Side-chain changes in a nanobody against a Giardia ankyrin repeat protein

The target was an ankyrin repeat protein from Giardia intestinalis, possibly a single domain of it. Its binding site lay mostly on helices, with a few loop residues, and mixed acidic and polar side chains with nonpolar ones.

Target sequence: MDKINGNPPPDAVSAWFDFAATGNDWELEQLRHLVGQRDSLGRTALMHYVENGWYKRIYLLAGEIHCLDAKGDNALTYAQRAHNDEAVHRISMLLADAQTKRRKQMYRVHTNT

The binder was a nanobody of 119 residues, with this starting sequence: QLQLVESGGGLVQPGGSLRLSCEASGSNFRILSMAWYRQAPGKQRELVAWISNSGLTLYADSVKGRFTISRDNAKNTVYLQMNSLRPEDTAIYYCAAFGIRRRQGSTHWGKGTPVTVSS

Backbone model:
């Protein structure tokens, strides 16, 4: 995949969202450097993925779990509205794990001072 | 329902050219993203080229500069122009369509057209 001035080419970003929405897991893995990209409504690939019923590669998209779309909705909200129960479970687990890691880092910072 | 019919495959010598066509019916072609995939015997299916509904394109590194994907919305057809063909391009080539229907993503596949590149 080609880059222009450090930004991903628009064609690759468009393909990334198409593959996320359609559950094309292998192609999504090939474009994993695009984790974090937003469409014109601020949506991430994870939001498209879970809205359309997919869940198997959520760990691939875990870097997007805190992202908010233009309306302030995160991927958990998208999964809940789509009744994607497996995605709700997996995103909830990732959010809980991230919270635990932040607490451990806070303790280490305080003890080093 | 969406149907995809590929044509244009065949036997060609190395360095030759072929043009594959995929005609779509049963859906609004203009809103679909389209792709060509290929699968050689004993190998996994791989993406060859993708084209968005607005004409943006993506190519596998192995075909970049040799293959061109295009679409004709008036004919509900996507094309793959394959130039400078090599024996390693030998595969069954599949047309794919990516659609979202009532906020549900889907992928639809054609039955494939065989391409053989041989001396």
């Amino acid at each position: 995949m080609d880059k222009i001035n450090g930004n991903p080419p628009p064609d690759a970003v468009s393909a990334w969202f198409d593959f996320a929405a359609t559950g094309n897991d292998w192609e999504l893995e090939q474009l994993r450097h695009l984790v974090g990209q937003r469409d014109s409504l601020g949506r991430t690939a994870l939001m498209h993925y879970v809205e359309n019923g997919w869940y198997k590669r959520i760990y691939l998209l875990a870097g997007e779990i805190h992202c908010l779309d233009a309306k302030g909705d995160n991927a958990l909200t998208y999964a809940q509205r789509a009744h994607n129960d497996e995605a709700v479970h997996r995103i909830s687990m990732l959010l809980a794990d991230a919270q635990t890691k932040r607490r451990k880092q806070m303790y280490r910072v305080h003890t080093n001072t | 329902q969406l149907q995809l019919v590929e044509s244009g495959g065949g036997l060609v010598q190395p360095g030759g050219s072929l043009r594959l066509s995929c005609e779509a019916s049963g859906s609004n072609f203009r809103i679909l993203s389209m792709a060509w995939y290929r699968q050689a015997p004993g190998k996994q299916r791989e993406l060859v080229a993708w084209i968005s509904n607005s004409g943006l394109t993506l190519y596998a590194d192995s075909v970049k500069g040799r293959f061109t994907i295009s679409r004709d919305n008036a004919k509900n057809t996507v094309y793959l122009q394959m130039n400078s063909l090599r024996p390693e391009d030998t595969a069954i080539y599949y047309c794919a369509a990516f659609g979202i229907r009532r906020r549900q993503g889907s992928t639809h596949w054609g039955k494939g057209t065989p391409v053989t590149v041989s001396s």

Nothing here was measured: every structure and every outcome is a computed prediction. Residues are numbered sequentially along each chain, without an antibody numbering scheme.

The helical part of the site included the target's Asp11, Ser14, Ala15, Asp18, Phe19, Ala21, Thr22 and Glu27, while loops supplied Asn24, Gly53 and Trp54, the latter two just after the helical Glu51 and Asn52. The nanobody met this surface with its three binding loops, CDR1, CDR2 and CDR3, and part of its framework. Each mutant was made from the best design so far, called the template, and compared with it.

Carrying tryptophan 50 to tyrosine, the binder was predicted to attach to the target less firmly. In the template, this CDR2 tryptophan lay against the target's Ser14, Ala15, Asp18 and Phe19 and formed a hydrogen bond with Asp18. The mutant could not be placed reliably on the target, so its contacts are unknown. Tyrosine is also aromatic and can donate a hydrogen bond, but its smaller ring probably covered this stretch of helix less well. Trp50 stayed.

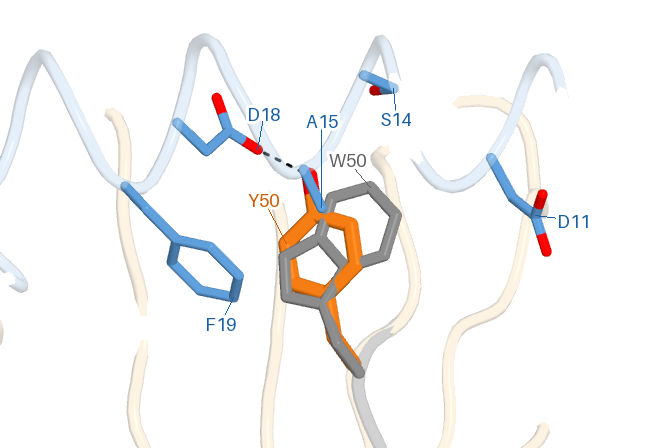
Tryptophan 50 to tyrosine, with the old side chain in gray, the new one in orange and the target's Asp11, Ser14, Ala15, Asp18 and Phe19 in blue. Only one of the repeated predictions is pictured each time, with dashes for its possible hydrogen bonds; a bond that most other predictions lack is treated as absent in the text.

With glutamine 104 to arginine in place, modelled binding was about the same as for the template. Both residues at this CDR3 position made a hydrogen bond to the target's Asn52 through the backbone. Such a bond can survive a change of side chain, and the added positive charge found no partner here. The template was unchanged.

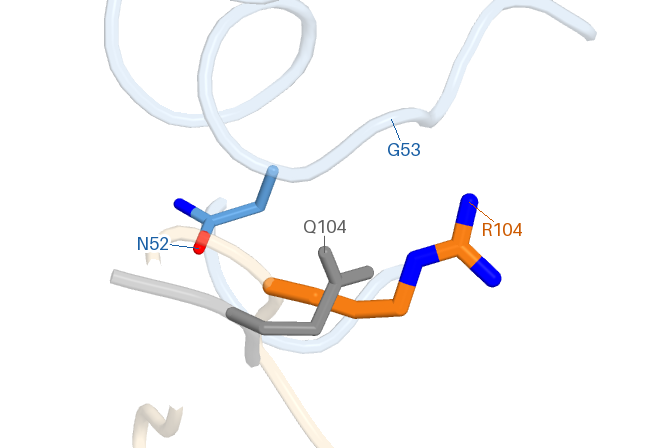
Glutamine 104 to arginine, beside the target's Asn52 and Gly53.

Threonine 57 to serine, in CDR2, left predicted binding level with the template. The backbone of Thr57 had formed a hydrogen bond with the target's Asp11, whereas Ser57 only grazed that residue. Serine keeps the hydroxyl of threonine and lacks its methyl group. Neither that loss nor the looser contact seemed to matter much, and the template kept Thr57.

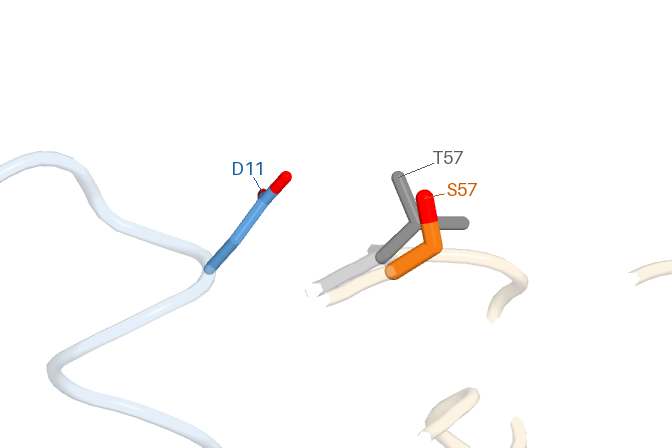
Threonine 57 to serine, beside the target's Asp11.

Carrying glycine 105 to alanine, the binder was expected to hold the target about as firmly as before. Gly105, in CDR3, made a backbone hydrogen bond to the target's Asn52. Alanine instead rested against Ala21, Thr22 and Asn52 of the target, so a little extra packing may have offset the missing bond. The mutation was not carried forward.

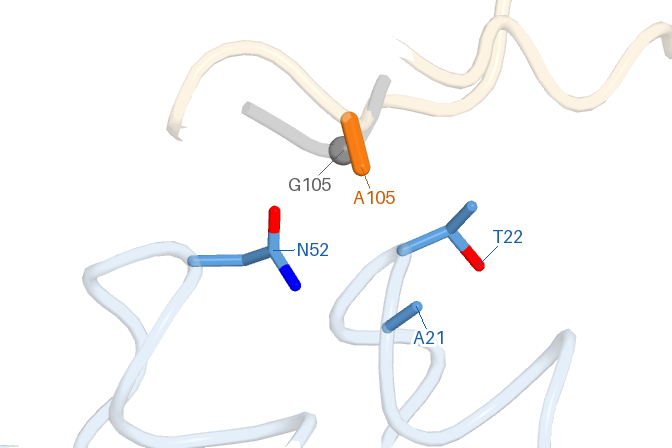
Glycine 105 to alanine, with the target's Ala21, Thr22 and Asn52.

With leucine 56 to tyrosine in place, predicted binding was far weaker than for the template. Leu56, in CDR2, had leaned on the target's Asp11, and the mutant gave no trustworthy model of the complex. A long, rigid aromatic side chain may not have fitted where leucine did, although there were no new contacts to confirm this. Leu56 was retained.

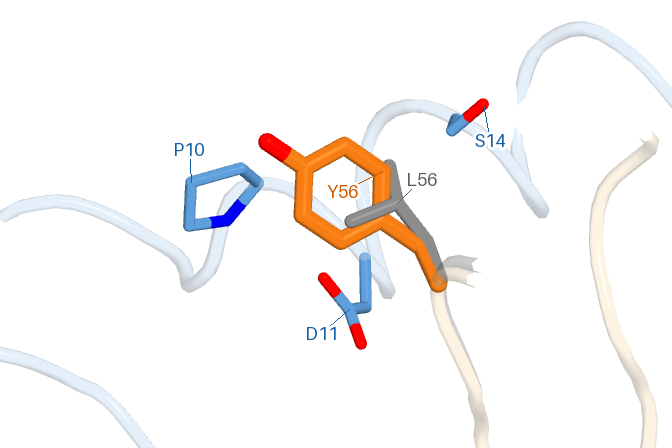
Leucine 56 to tyrosine, with the mutant laid onto the template's pose near the target's Pro10, Asp11 and Ser14.

Glycine 99 to alanine, in CDR3, raised predicted binding above that of the template. Old and new residues alike only brushed the target's Thr22, so the contacts do not explain the gain. Alanine allows fewer backbone conformations than glycine and may have steadied the loop. This mutant became the template.

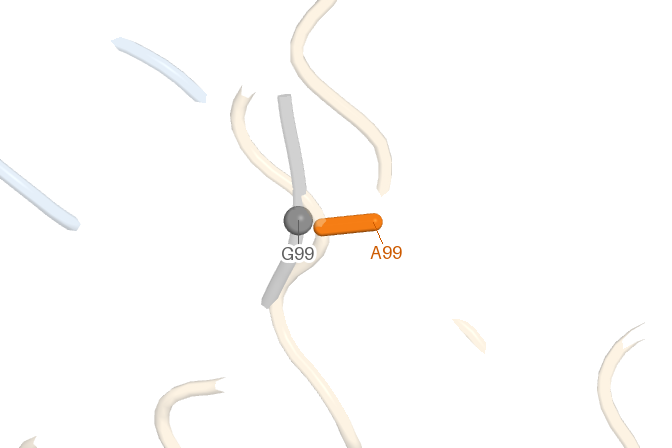
Glycine 99 to alanine, with no target residue close enough to be drawn.

Carrying glycine 105 to arginine, the binder was predicted to attach less firmly than the new template. Arginine gave up the backbone hydrogen bond to the target's Asn52, formed a salt bridge with Asp18 and lay against Thr22. Elsewhere, the binder's Leu58 gained contact with the target's Ala15, but its Ile100 left Ala21, and its Arg103 lost both packing and a salt bridge with Glu51. The new charge pair apparently did not repay the disturbance to the rest of CDR3, and Gly105 stayed.

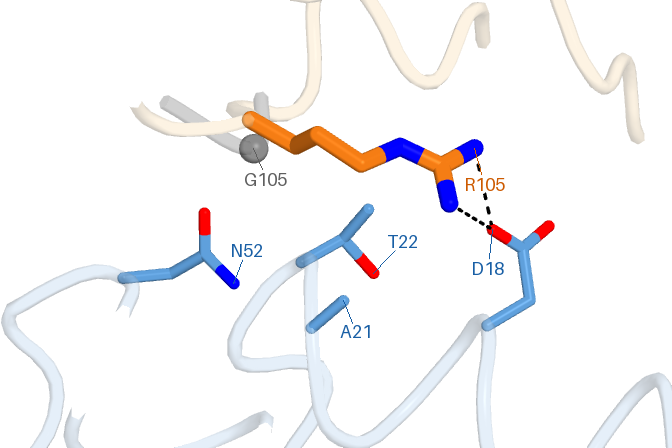
Glycine 105 to arginine, with the target's Asp18, Ala21, Thr22 and Asn52.

With glycine 105 to glutamine in place, computed binding was far weaker than for the template. Glutamine touched the target's Asn52 but lacked the backbone hydrogen bond. Once again, the binder's Ile100 and Arg103 parted from the target's Ala21 and Glu51, this time with no new salt bridge in return, which may be why glutamine fared worse than arginine. Given the earlier neutral result for alanine, the position seemed to have room for a methyl group but not for a long side chain. The mutant was set aside.

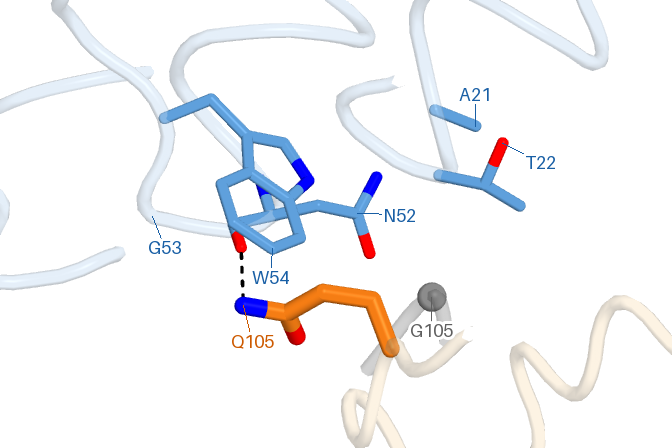
Glycine 105 to glutamine, with the target's Ala21, Thr22, Asn52, Gly53 and Trp54.

Arginine 103 to valine lowered predicted binding relative to the template. This CDR3 arginine had lain against the target's Glu51 and formed a salt bridge with it. Valine, short and uncharged, made no lasting contact with the target. Losing the reach and charge that suited this acidic residue was the likely cost, and Arg103 was kept.

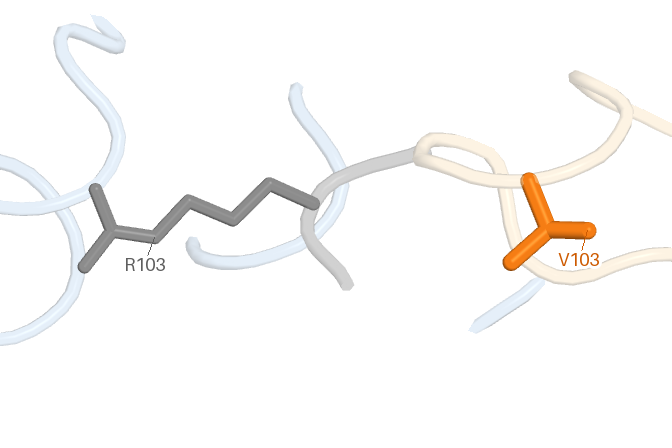
Arginine 103 to valine, with the old binder laid onto the new pose and no target residue near enough to be drawn.

Carrying isoleucine 100 to tyrosine, the binder was expected to grip the target less firmly. Ile100, in CDR3, had sat against the target's Ala21. Tyrosine kept that contact, extended it to Thr22 and added a hydrogen bond to Asp18, so the contacts alone do not account for the decline. One possibility is that the bulky ring strained the loop. More contacts need not make a better design, and the template kept Ile100.

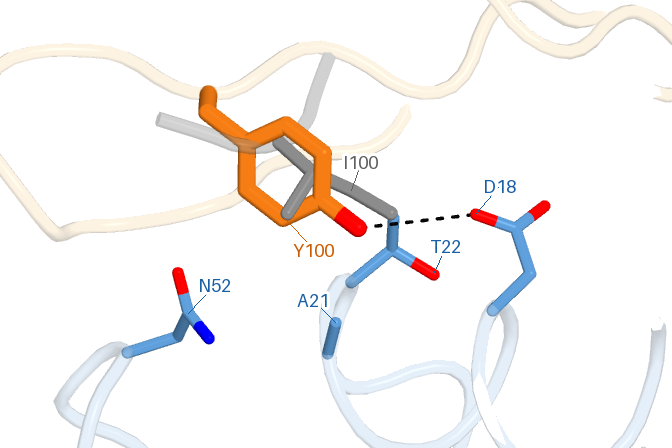
Isoleucine 100 to tyrosine, with the old binder laid onto the new pose beside the target's Asp18, Ala21, Thr22 and Asn52.

With tryptophan 50 to alanine in place, predicted binding was far weaker than for the template. No dependable arrangement of the complex emerged. A methyl group can neither span the target's Ser14, Ala15, Asp18 and Phe19 as the tryptophan did nor donate its hydrogen bond to Asp18, so the mutation probably left a gap in the interface. Trp50 remained.

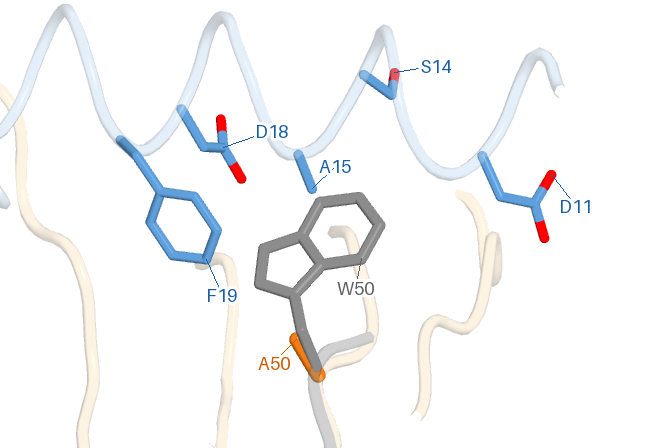
Tryptophan 50 to alanine, with the mutant laid onto the template's pose by the target's Asp11, Ser14, Ala15, Asp18 and Phe19.

Serine 33 to isoleucine, in CDR1, sent predicted binding far below that of the template. Ser33 had formed a hydrogen bond with the target's Asp18, while the mutant's position on the target was uncertain. Isoleucine has no hydroxyl and would put a branched hydrocarbon beside a charged carboxylate. Either the lost bond or the added bulk could have been responsible, and Ser33 stayed.

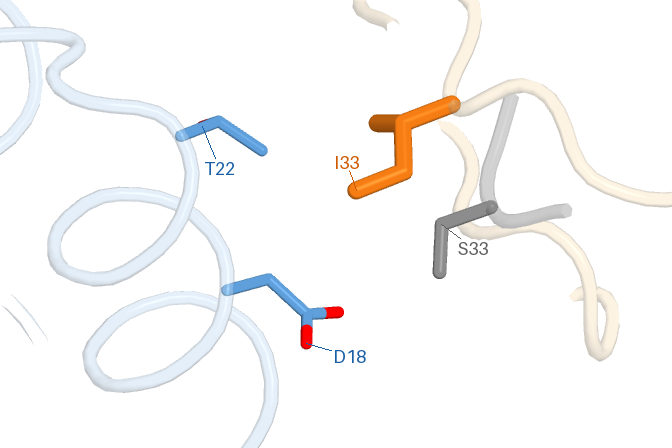
Serine 33 to isoleucine, with the target's Asp18 and Thr22.

Carrying glutamine 104 to arginine, now alongside Ala99, the binder was predicted to attach more firmly. The backbone hydrogen bond to the target's Asn52 was present before and after, so direct contacts offer no explanation. A positive charge may suit this acidic site, but the same mutation had been neutral when position 99 was glycine. Any benefit therefore seemed to depend on Ala99, perhaps through the shape of the loop. The mutant with Ala99 and Arg104 became the template.

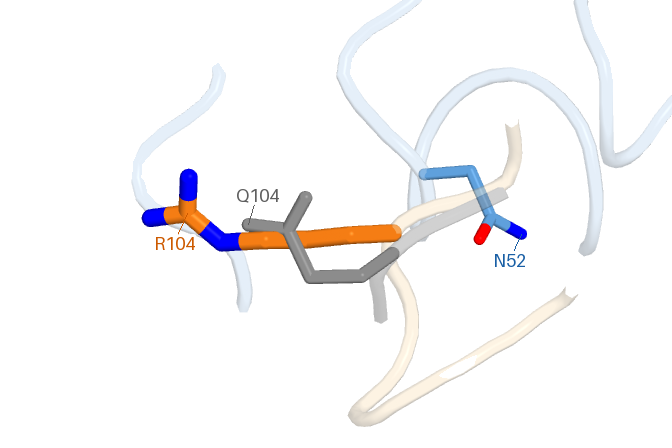
Glutamine 104 to arginine, beside the target's Asn52.

With asparagine 28 to glycine in place, modelled binding was about the same as for the template. Neither residue at this CDR1 position kept up any contact with the target, which is consistent with a side chain that contributed little. The mutation was not adopted.

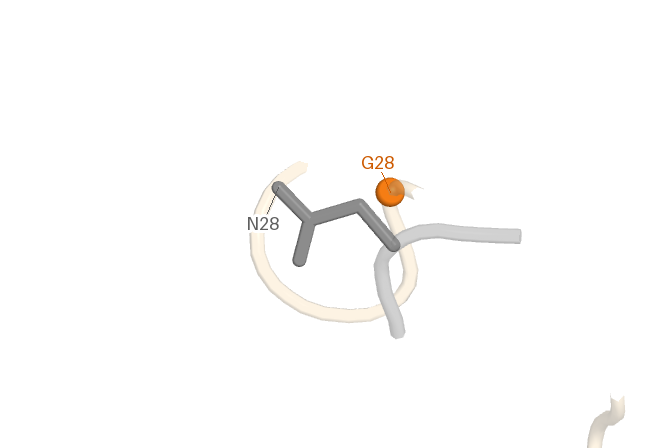
Asparagine 28 to glycine, with no target residue close enough to be shown.

Tryptophan 50 to leucine brought predicted binding down sharply from the template. Tryptophan had still covered the target's Ser14, Ala15, Asp18 and Phe19, with its hydrogen bond to Asp18, and the leucine mutant could not be positioned with confidence. Hydrophobic character alone was evidently not enough. Since tyrosine had cost less than leucine or alanine, albeit on an earlier template, a broad aromatic face seemed to be what suited this spot. The template kept Trp50.

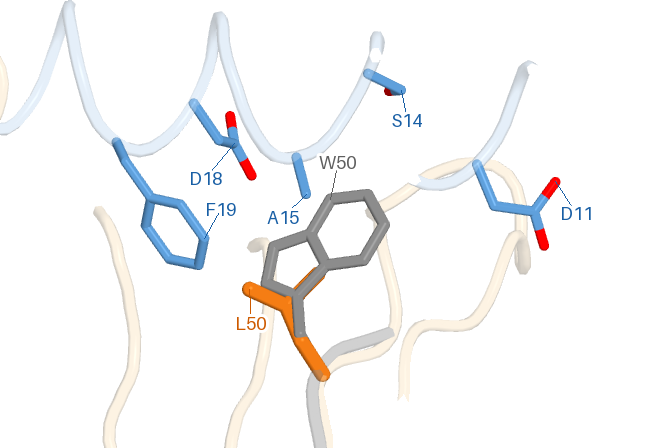
Tryptophan 50 to leucine, with the mutant laid onto the template's pose by the target's Asp11, Ser14, Ala15, Asp18 and Phe19.

Carrying phenylalanine 29 to tyrosine, the binder was predicted to hold the target more firmly. This CDR1 position had no persistent contact with the target before or after, but the interface shifted elsewhere. The binder's Leu32 came to rest on the target's Asp18, and its Phe98 reached Asn24. Meanwhile, the binder's Leu47 left the target's Phe19, and Trp50 lost both its packing and its hydrogen bond with Asp18. The added hydroxyl may have acted indirectly, by changing how CDR1 sat. The mutation was kept.

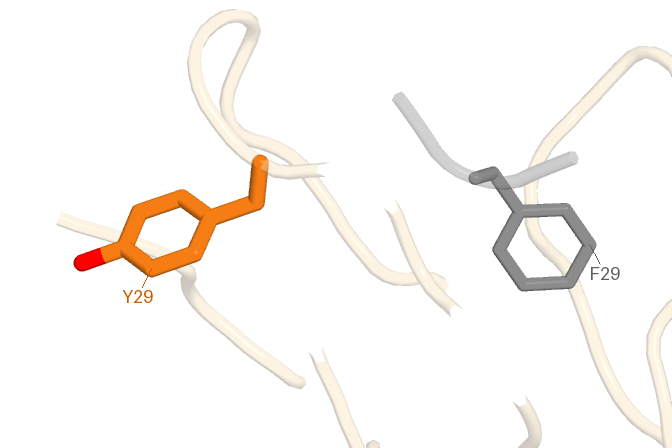
Phenylalanine 29 to tyrosine, with the old binder laid onto the new pose and no target residue close enough to be drawn.

The best design overall combined phenylalanine 29 to tyrosine, glycine 99 to alanine and glutamine 104 to arginine. Its predicted binding was far better than that of the starting nanobody, and its interface was modelled with confidence.

Final sequence: QLQLVESGGGLVQPGGSLRLSCEASGSNYRILSMAWYRQAPGKQRELVAWISNSGLTLYADSVKGRFTISRDNAKNTVYLQMNSLRPEDTAIYYCAAFAIRRRRGSTHWGKGTPVTVSS

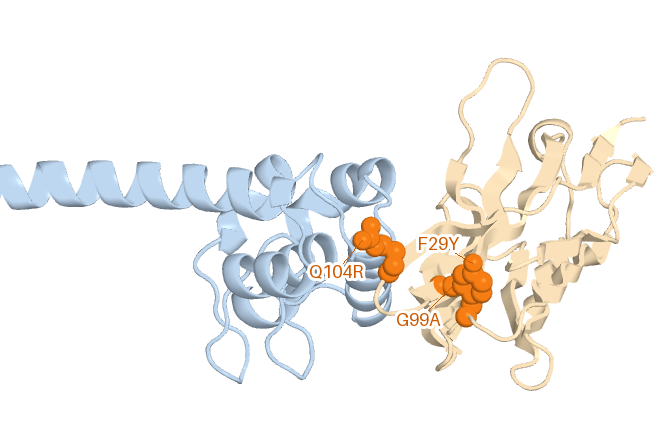
The whole final complex, with the target in pale blue, the binder in pale orange and the changed side chains, Tyr29, Ala99 and Arg104, as orange spheres.

For this target, the predictions favored large aromatic side chains over the helical surface: the binder's Trp50 on the target's Ser14, Ala15 and Phe19, and its Phe98 on Phe19, Thr22 and Asn24. They also favored a small hydrogen bond donor, Ser33, facing the target's Asp18, leucine at position 56 beside Asp11, and glycine or at most alanine at position 105 near Asn52. The binder's Tyr37 and Thr107 added hydrogen bonds to the target's Glu27 and Asn24, respectively, though like Phe98 they were never varied.

Around that core, the predictions preferred a binder with Tyr29 and Ala99, both with little or no target contact, and with Arg104 once Ala99 was present. Ile100 and Arg103 outranked their replacements, although neither was among the final design's contacts. The changes to avoid in the binder were shrinking Trp50, placing isoleucine at position 33, tyrosine at 56 or 100 or valine at 103, and putting a long side chain at 105, even one that offered a new salt bridge.